Target, a Panacea domain-containing protein from Faecalibacterium: MDSASGRLSAALLLLYYIQGNYAAIYDKPLFDAPCEAWVHGPVYRNVYNLFRDFKYNPIDDARFMPLKESALPLTPEAKEVVDRVLDTFGMYSGKVLESITHKEAPWLDARKGFLPDETSHAEISLDAMKEYFKKVDEKYNIRTEDGLRKYIKNMI

Starting design, a 68-residue minibinder: MKDRLSDKRLKALIALFKENPTLFKIALAALDFLRRRNGGGDEDEEDEEEDERFFRLYEEEDEERRRR

In silico complex, binder last:
Amino acid sequence: MDSASGRLSAALLLLYYIQGNYAAIYDKPLFDAPCEAWVHGPVYRNVYNLFRDFKYNPIDDARFMPLKESALPLTPEAKEVVDRVLDTFGMYSGKVLESITHKEAPWLDARKGFLPDETSHAEISLDAMKEYFKKVDEKYNIRTEDGLRKYIKNMI
Amino acid sequence: MKDRLSDKRLKALIALFKENPTLFKIALAALDFLRRRNGGGDEDEEDEEEDERFFRLYEEEDEERRRR
């Protein structure tokens, strides 16, 4: 039995929170990719395609090794945000994370005019994410794990 | 023997992430983190069902979009 299965949907949603938190703190994107408001939450299409194509197979193919080796290390600032989001939001299932995104303005505003189960590729702008997570930072202090945990607890 | 993507699909993925290596690195980190936290059993089956629900809807639409 192949036990290498992962939480693909949760991983997709964690990228959204990483980008939103980073943009709110540093006023610029951590990575340059469009985010779309899908039925099940915010998605980066290229990452969706990666996970769809690999699904439960390891992403350790030797042909990816040059790409892995050529990628620059994350800056300390980026690593801190990544680790903080993984250590907080990463404790929850994709279903829980999806539910939280459905209560947040960036996804809700991009979904205006669509039925709840209607597919859409409407973009969630970096500015919308930044504006929202700056407000979260004002109330909860997203620069700490405790602040993020309090935010998540309020949204569950 | 490992299962492998076709060379065409793999080349396309490599090309996409050459232009965005930070996104690729973070995507792998998130997936690796979640794999480490999974213990097995019923939770793994629930996560697989969640992923199937998520991917099934958009696989059909994405194929239709490519044909346009």

The site is mostly helical. The binder's first helix lies against target L50, R63, F64 and L67. Its second covers a hydrophobic surface including target A11, L15, F31 and F51, and its third reaches target S9, W38, H40 and Y48. All structures here are modeled, and every verdict on binding is a prediction drawn from them, with nothing measured. Each trial edits the working design, the best binder so far.

## Trial 1: L13V/L16A

Q: Is predicted binding to the target enhanced by L13V/L16A?

A: No, it is essentially unaltered, and neither edit is kept. Both shorten side chains in the binder's first helix. Position 13 trades target D53 and F54 for L50 while holding F64, and A16 only grazes target N46. The full bulk of these leucines seems dispensable.

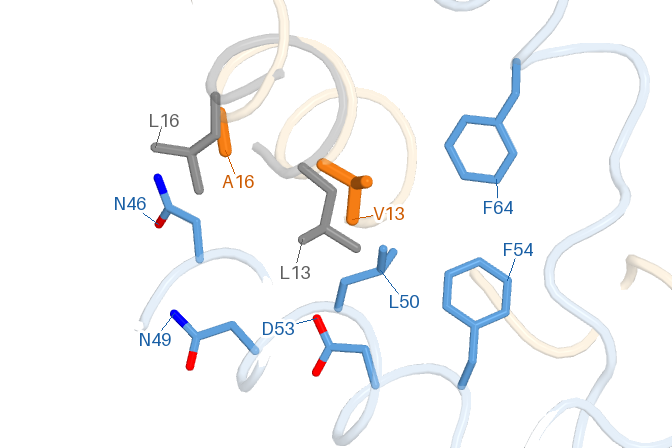
L13V/L16A near target N46, L50 and F64, with old side chains in gray, new ones in orange and target residues in blue. Only one of the repeated predictions is pictured each time, with dashes for its possible hydrogen bonds; only those that persist from model to model count as bonds in the text.

## Trial 2: F17T

Q: Does the F17T variant lose or gain predicted affinity relative to the working design?

A: Neither, so F17 stays. This first-helix ring rests on target N46, L50 and L67, whereas the small, polar threonine reaches only L67. The ring's extra coverage apparently adds little.

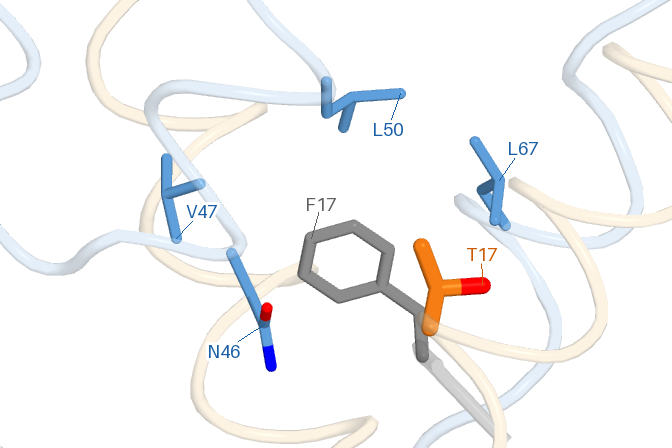
F17T beside target N46, V47, L50 and L67.

## Trial 3: D7Y

Q: Is the modeled interaction likely to be reinforced by D7Y?

A: No, it is likely left as is, and D7 remains. Tyrosine gives up the first helix's salt bridge to target R63 and finds no stable partner. Elsewhere, binder E52 pairs with target K55, which may offset the loss.

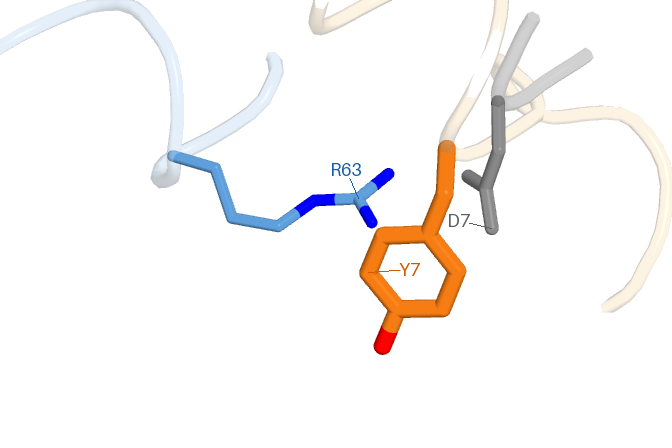
D7Y with target R63.

## Trial 4: L5F

Q: Does L5F enhance predicted binding?

A: No, binding is essentially unaltered, and we keep leucine. From the binder's opening loop, L5 touches target D53 and F54, while phenylalanine settles against nothing. That suggests this loop contact bears little load.

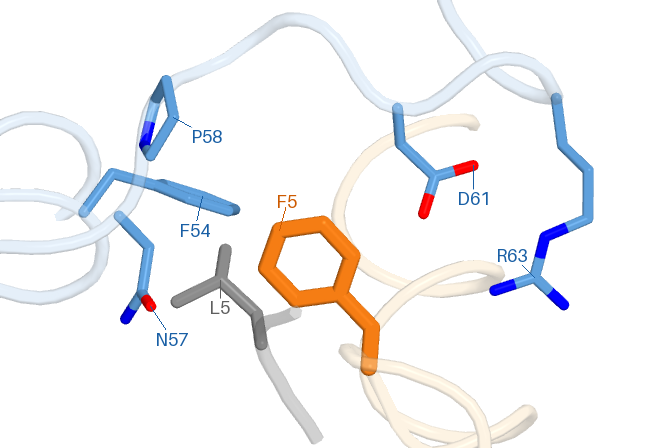
L5F near target F54, P58 and R63, with the old binder laid onto the new pose.

## Trial 5: L10E/I14M

Q: With L10E/I14M, is affinity expected to fall or rise?

A: Neither, and the pair is dropped. In the first helix, binder L10 lies against target R63 and F64, and I14 against F64. Glutamate could pair with the arginine but only brushes it, and methionine moves to target L67. The pose also shifts, making the individual effects hard to read.

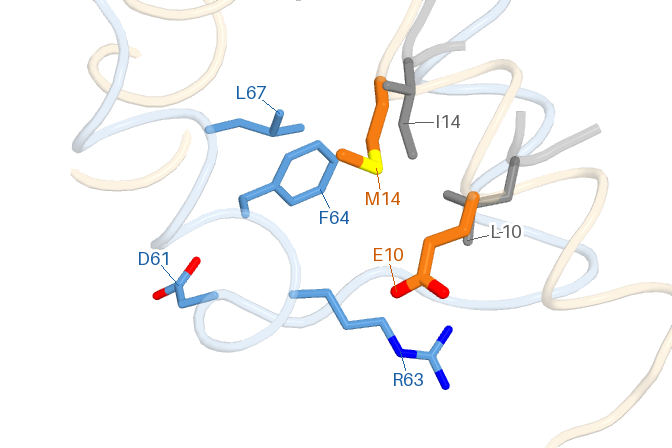
L10E/I14M with target D61, R63, F64 and L67.

## Trial 6: F55Y/D62F

Q: Is F55Y/D62F likely to reinforce the modeled interaction?

A: No, it is likely unchanged, so neither third-helix edit stays. Binder F55 sits among target L8, Y48, F51 and R52. Tyrosine loses Y48 but hydrogen-bonds to the backbone of target F51, R52 and K55. Binder position 62 exchanges salt bridges with target R45 and R52 for packing against W38, Y48, N49 and R52. These gains and losses may cancel.

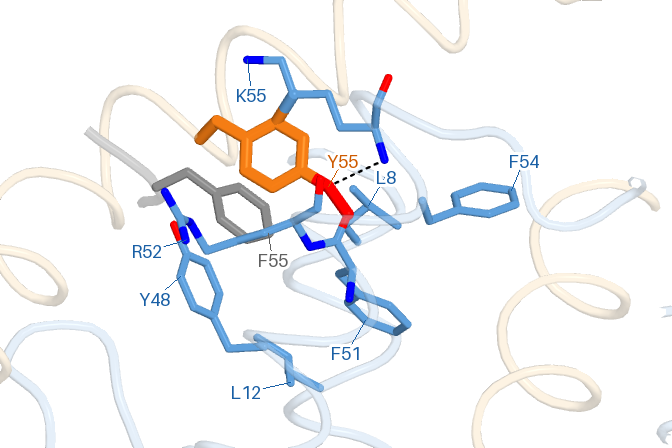
F55Y among target L8, Y48, F51, R52 and K55.

## Trial 7: F55I

Q: Is computed binding enhanced by F55I?

A: No, it is essentially unaltered, and F55 is retained. Isoleucine keeps the packing on target L8 and R52 and the backbone hydrogen bond to Y48, but loses the ring's packing on Y48 and F51. An aromatic side chain seems optional here.

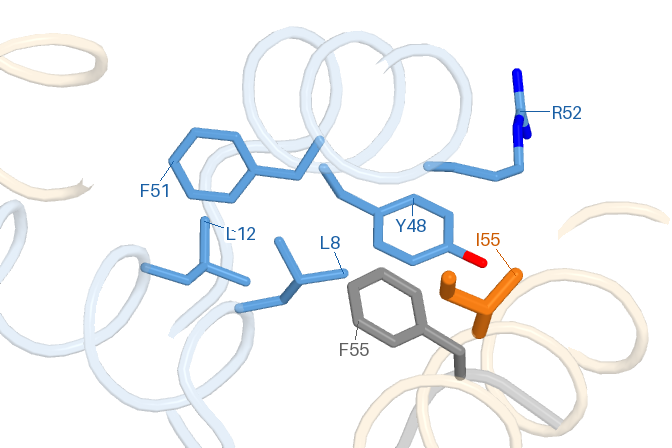
F55I with target L8, L12, Y48, F51 and R52.

## Trial 8: F17I

Q: Does F17I lose or gain predicted affinity?

A: Neither gain nor loss, so it is set aside. Isoleucine leaves target N46 and L50, keeps L67 and picks up F64. As with threonine, the position appears tolerant of a smaller side chain.

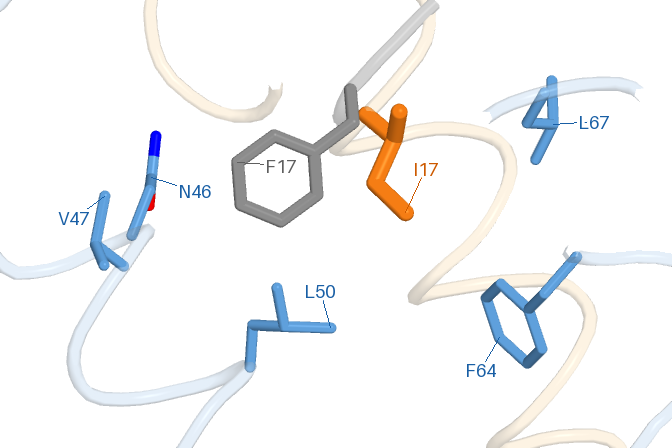
F17I near target N46, L50, F64 and L67.

## Trial 9: Y58D

Q: Is the modeled interaction likely to be reinforced by Y58D?

A: Yes, likely reinforced by a large margin, and this becomes the working design. In the third helix, tyrosine lies against target W38, Y48 and T119 and hydrogen-bonds to the backbone of V39. Aspartate keeps just W38 and that bond. Farther away, binder F24 and L28 now meet target F51 while binder A27 leaves it, and binder L16 moves from target N46 to L50.

Perhaps a compact polar group satisfies the backbone while letting the binder seat better. The contacts alone do not explain so large a gain.

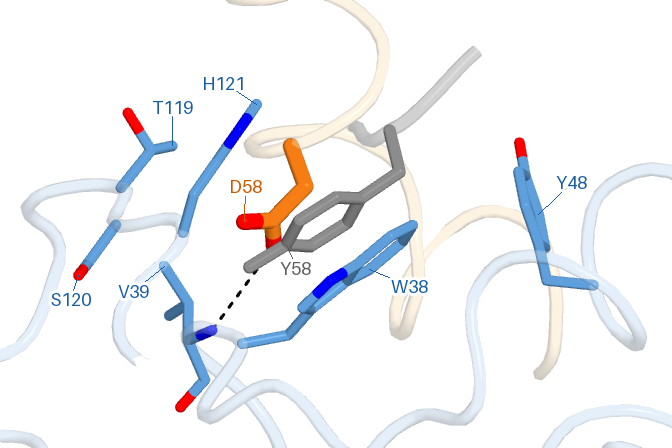
Y58D with target W38, V39, Y48 and T119.

## Trial 10: K2A

Q: Does K2A enhance predicted binding?

A: No, it is essentially unaltered, and K2 stays. Neither lysine nor alanine makes lasting contact with the target from the opening loop, so there is probably little to win or lose.

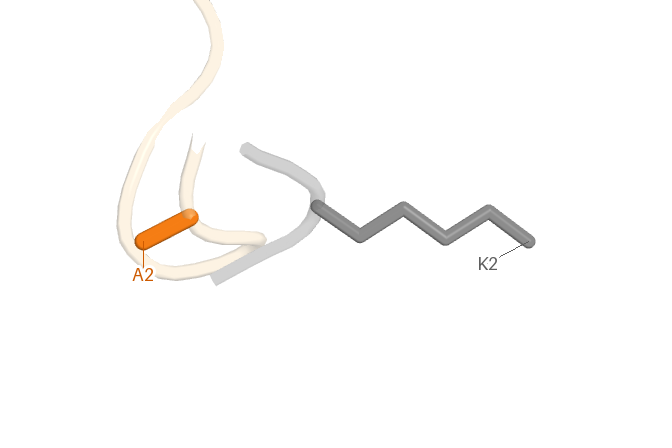
K2A, with the old binder laid onto the new pose and no target residue close enough to draw.

## Trial 11: L16F

Q: Would L16F be expected to lose or gain affinity?

A: Neither, and leucine remains. The larger ring swaps target L50 for N46, while neighboring first-helix contacts reshuffle. Since shrinking this residue in trial 1 also made little difference, its size seems unimportant.

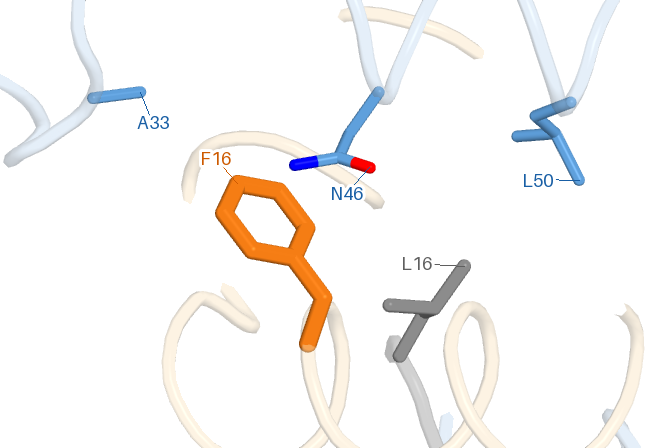
L16F beside target A33, N46 and L50.

## Trial 12: I14K/R37K

Q: Is I14K/R37K likely to reinforce the modeled interaction?

A: No, it is likely left as is, and we keep neither edit. Binder K14 rests on target L67 as isoleucine does, presumably through its nonpolar stem. In the second helix, binder R37 hydrogen-bonds to the backbone of target G90 and Y92. Lysine keeps the G90 bond and leans on M91, so both substitutes may do much the same job as before.

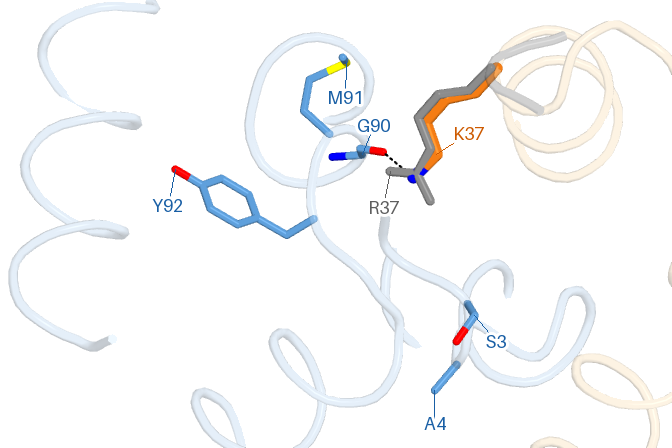
R37K with target G90, M91 and Y92.

## Trial 13: L5P

Q: Is predicted binding enhanced by L5P?

A: No, it is essentially unaltered, so L5 stays. Proline still touches target F54, but the backbone hydrogen bond to target R63 disappears. As with phenylalanine, this loop position seems to matter little.

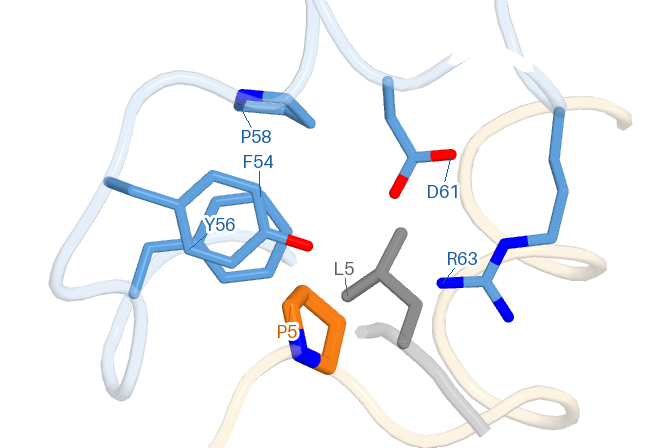
L5P near target F54, P58 and R63.

## Trial 14: F17I

Q: Now that the binder carries D58, does F17I lose or gain predicted affinity?

A: Again neither, and F17 remains. Here the ring contacts target F64, L67 and A71, and isoleucine replaces A71 with L50. One hydrophobic arrangement appears to serve as well as the other.

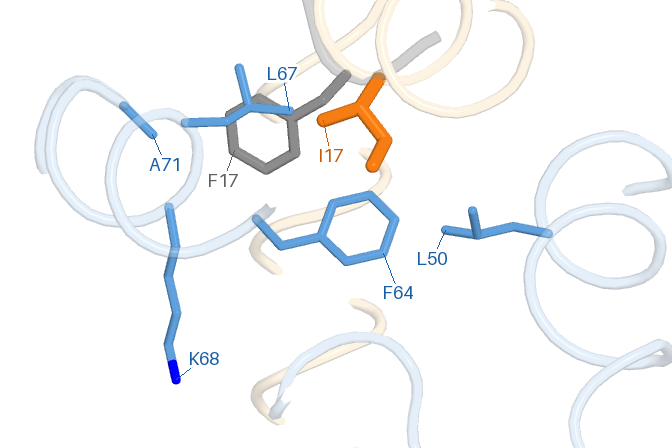
F17I among target L50, F64, L67 and A71.

## Trial 15: L13E/E43P

Q: Is the modeled interaction likely to be reinforced by L13E/E43P?

A: Yes, likely reinforced, and both edits enter the working design. Binder L13 touches target L50, I59 and F64. Glutamate keeps L50 and turns toward the polar N49, while binder I14 takes up target R63 and F64. In the loop before the third helix, binder E43 has no regular partner, but proline packs against target R7 and Y56.

Proline may steady that loop, and glutamate may suit a partly polar edge. Because they arrive together, neither can claim the gain alone.

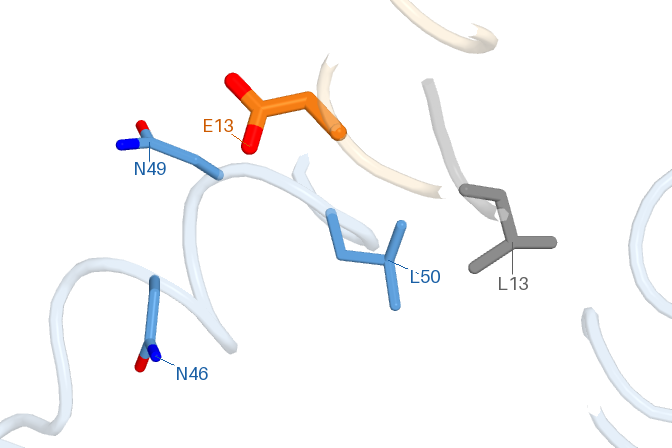
L13E with target N46, N49 and L50, the old binder laid onto the new pose.

## Trial 16: F17M/R35H

Q: Does F17M/R35H enhance computed binding?

A: No, it is essentially unaltered, and the pair is not adopted. Flexible methionine matches the ring's current contacts with target N46, V47, L50 and L67. In the second helix, binder H35 still touches target N57 but lacks arginine's salt bridge to D60, suggesting that this bridge is not essential.

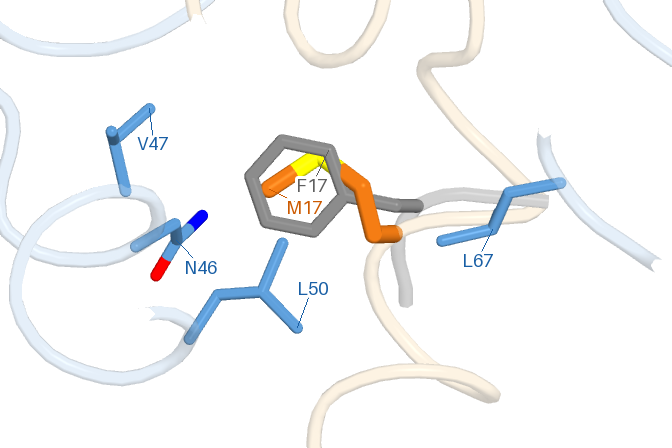
F17M beside target N46, V47, L50 and L67.

## Trial 17: R9E/N38D

Q: Does R9E/N38D lose or gain predicted affinity?

A: Neither gain nor loss, so the working design stands. E9 removes a positive first-helix charge near target R52 but finds no partner. At the end of the second helix, binder N38 only skims target R7, whereas aspartate forms a salt bridge with it. Both changes look favorable, and the contacts do not explain why they bring no benefit.

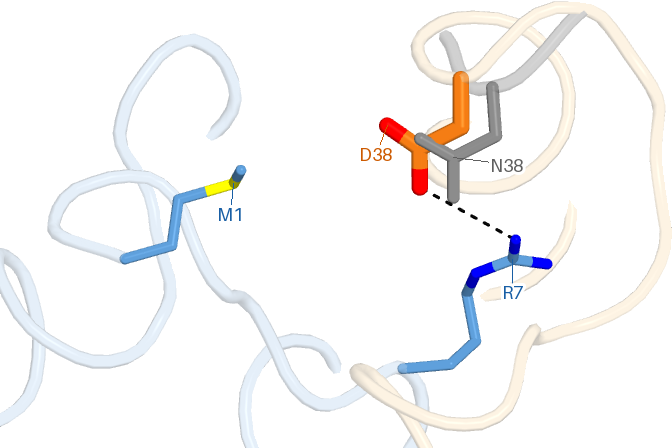
N38D with target M1 and R7.

## What the target wants

The best design comes from trial 15. It carries L13E/E43P/Y58D, and its predicted binding is far better than the start's, with a confidently modeled interface.

Final sequence: MKDRLSDKRLKAEIALFKENPTLFKIALAALDFLRRRNGGGDPDEEDEEEDERFFRLDEEEDEERRRR

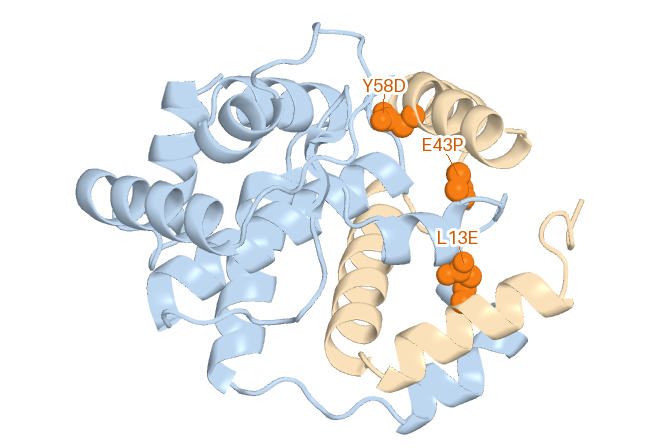
The whole final complex, with the target pale blue, the binder pale orange and side chains that differ from the start as orange spheres.

The predictions favor a hydrophobic second helix. Binder L23, F24, I26, L28, L31 and L34 cover the surface around target A11, L15, F31, F51 and F64. These positions are never edited, so their importance is inferred from contacts.

In the third helix, binder F54 and F55 supply hydrophobic packing around target L8, S9, V43 and Y48, with isoleucine also tolerated at 55. Acidic binder residues D47, D51 and D62 engage target R7, S9 and R45, respectively. The clearest preference is at binder position 58, where the predictions favor a small aspartate bonded to the backbone of target V39. They also favor binder E13 and P43 as a pair.

The first helix is more forgiving, accepting varied side chains at binder positions 5, 7, 14, 16 and 17. No trial clearly weakens predicted binding, so the main thing to avoid is a return to the bulky tyrosine at 58. Nor do the predictions give reason to add aromatic rings or salt bridges around the rim for their own sake.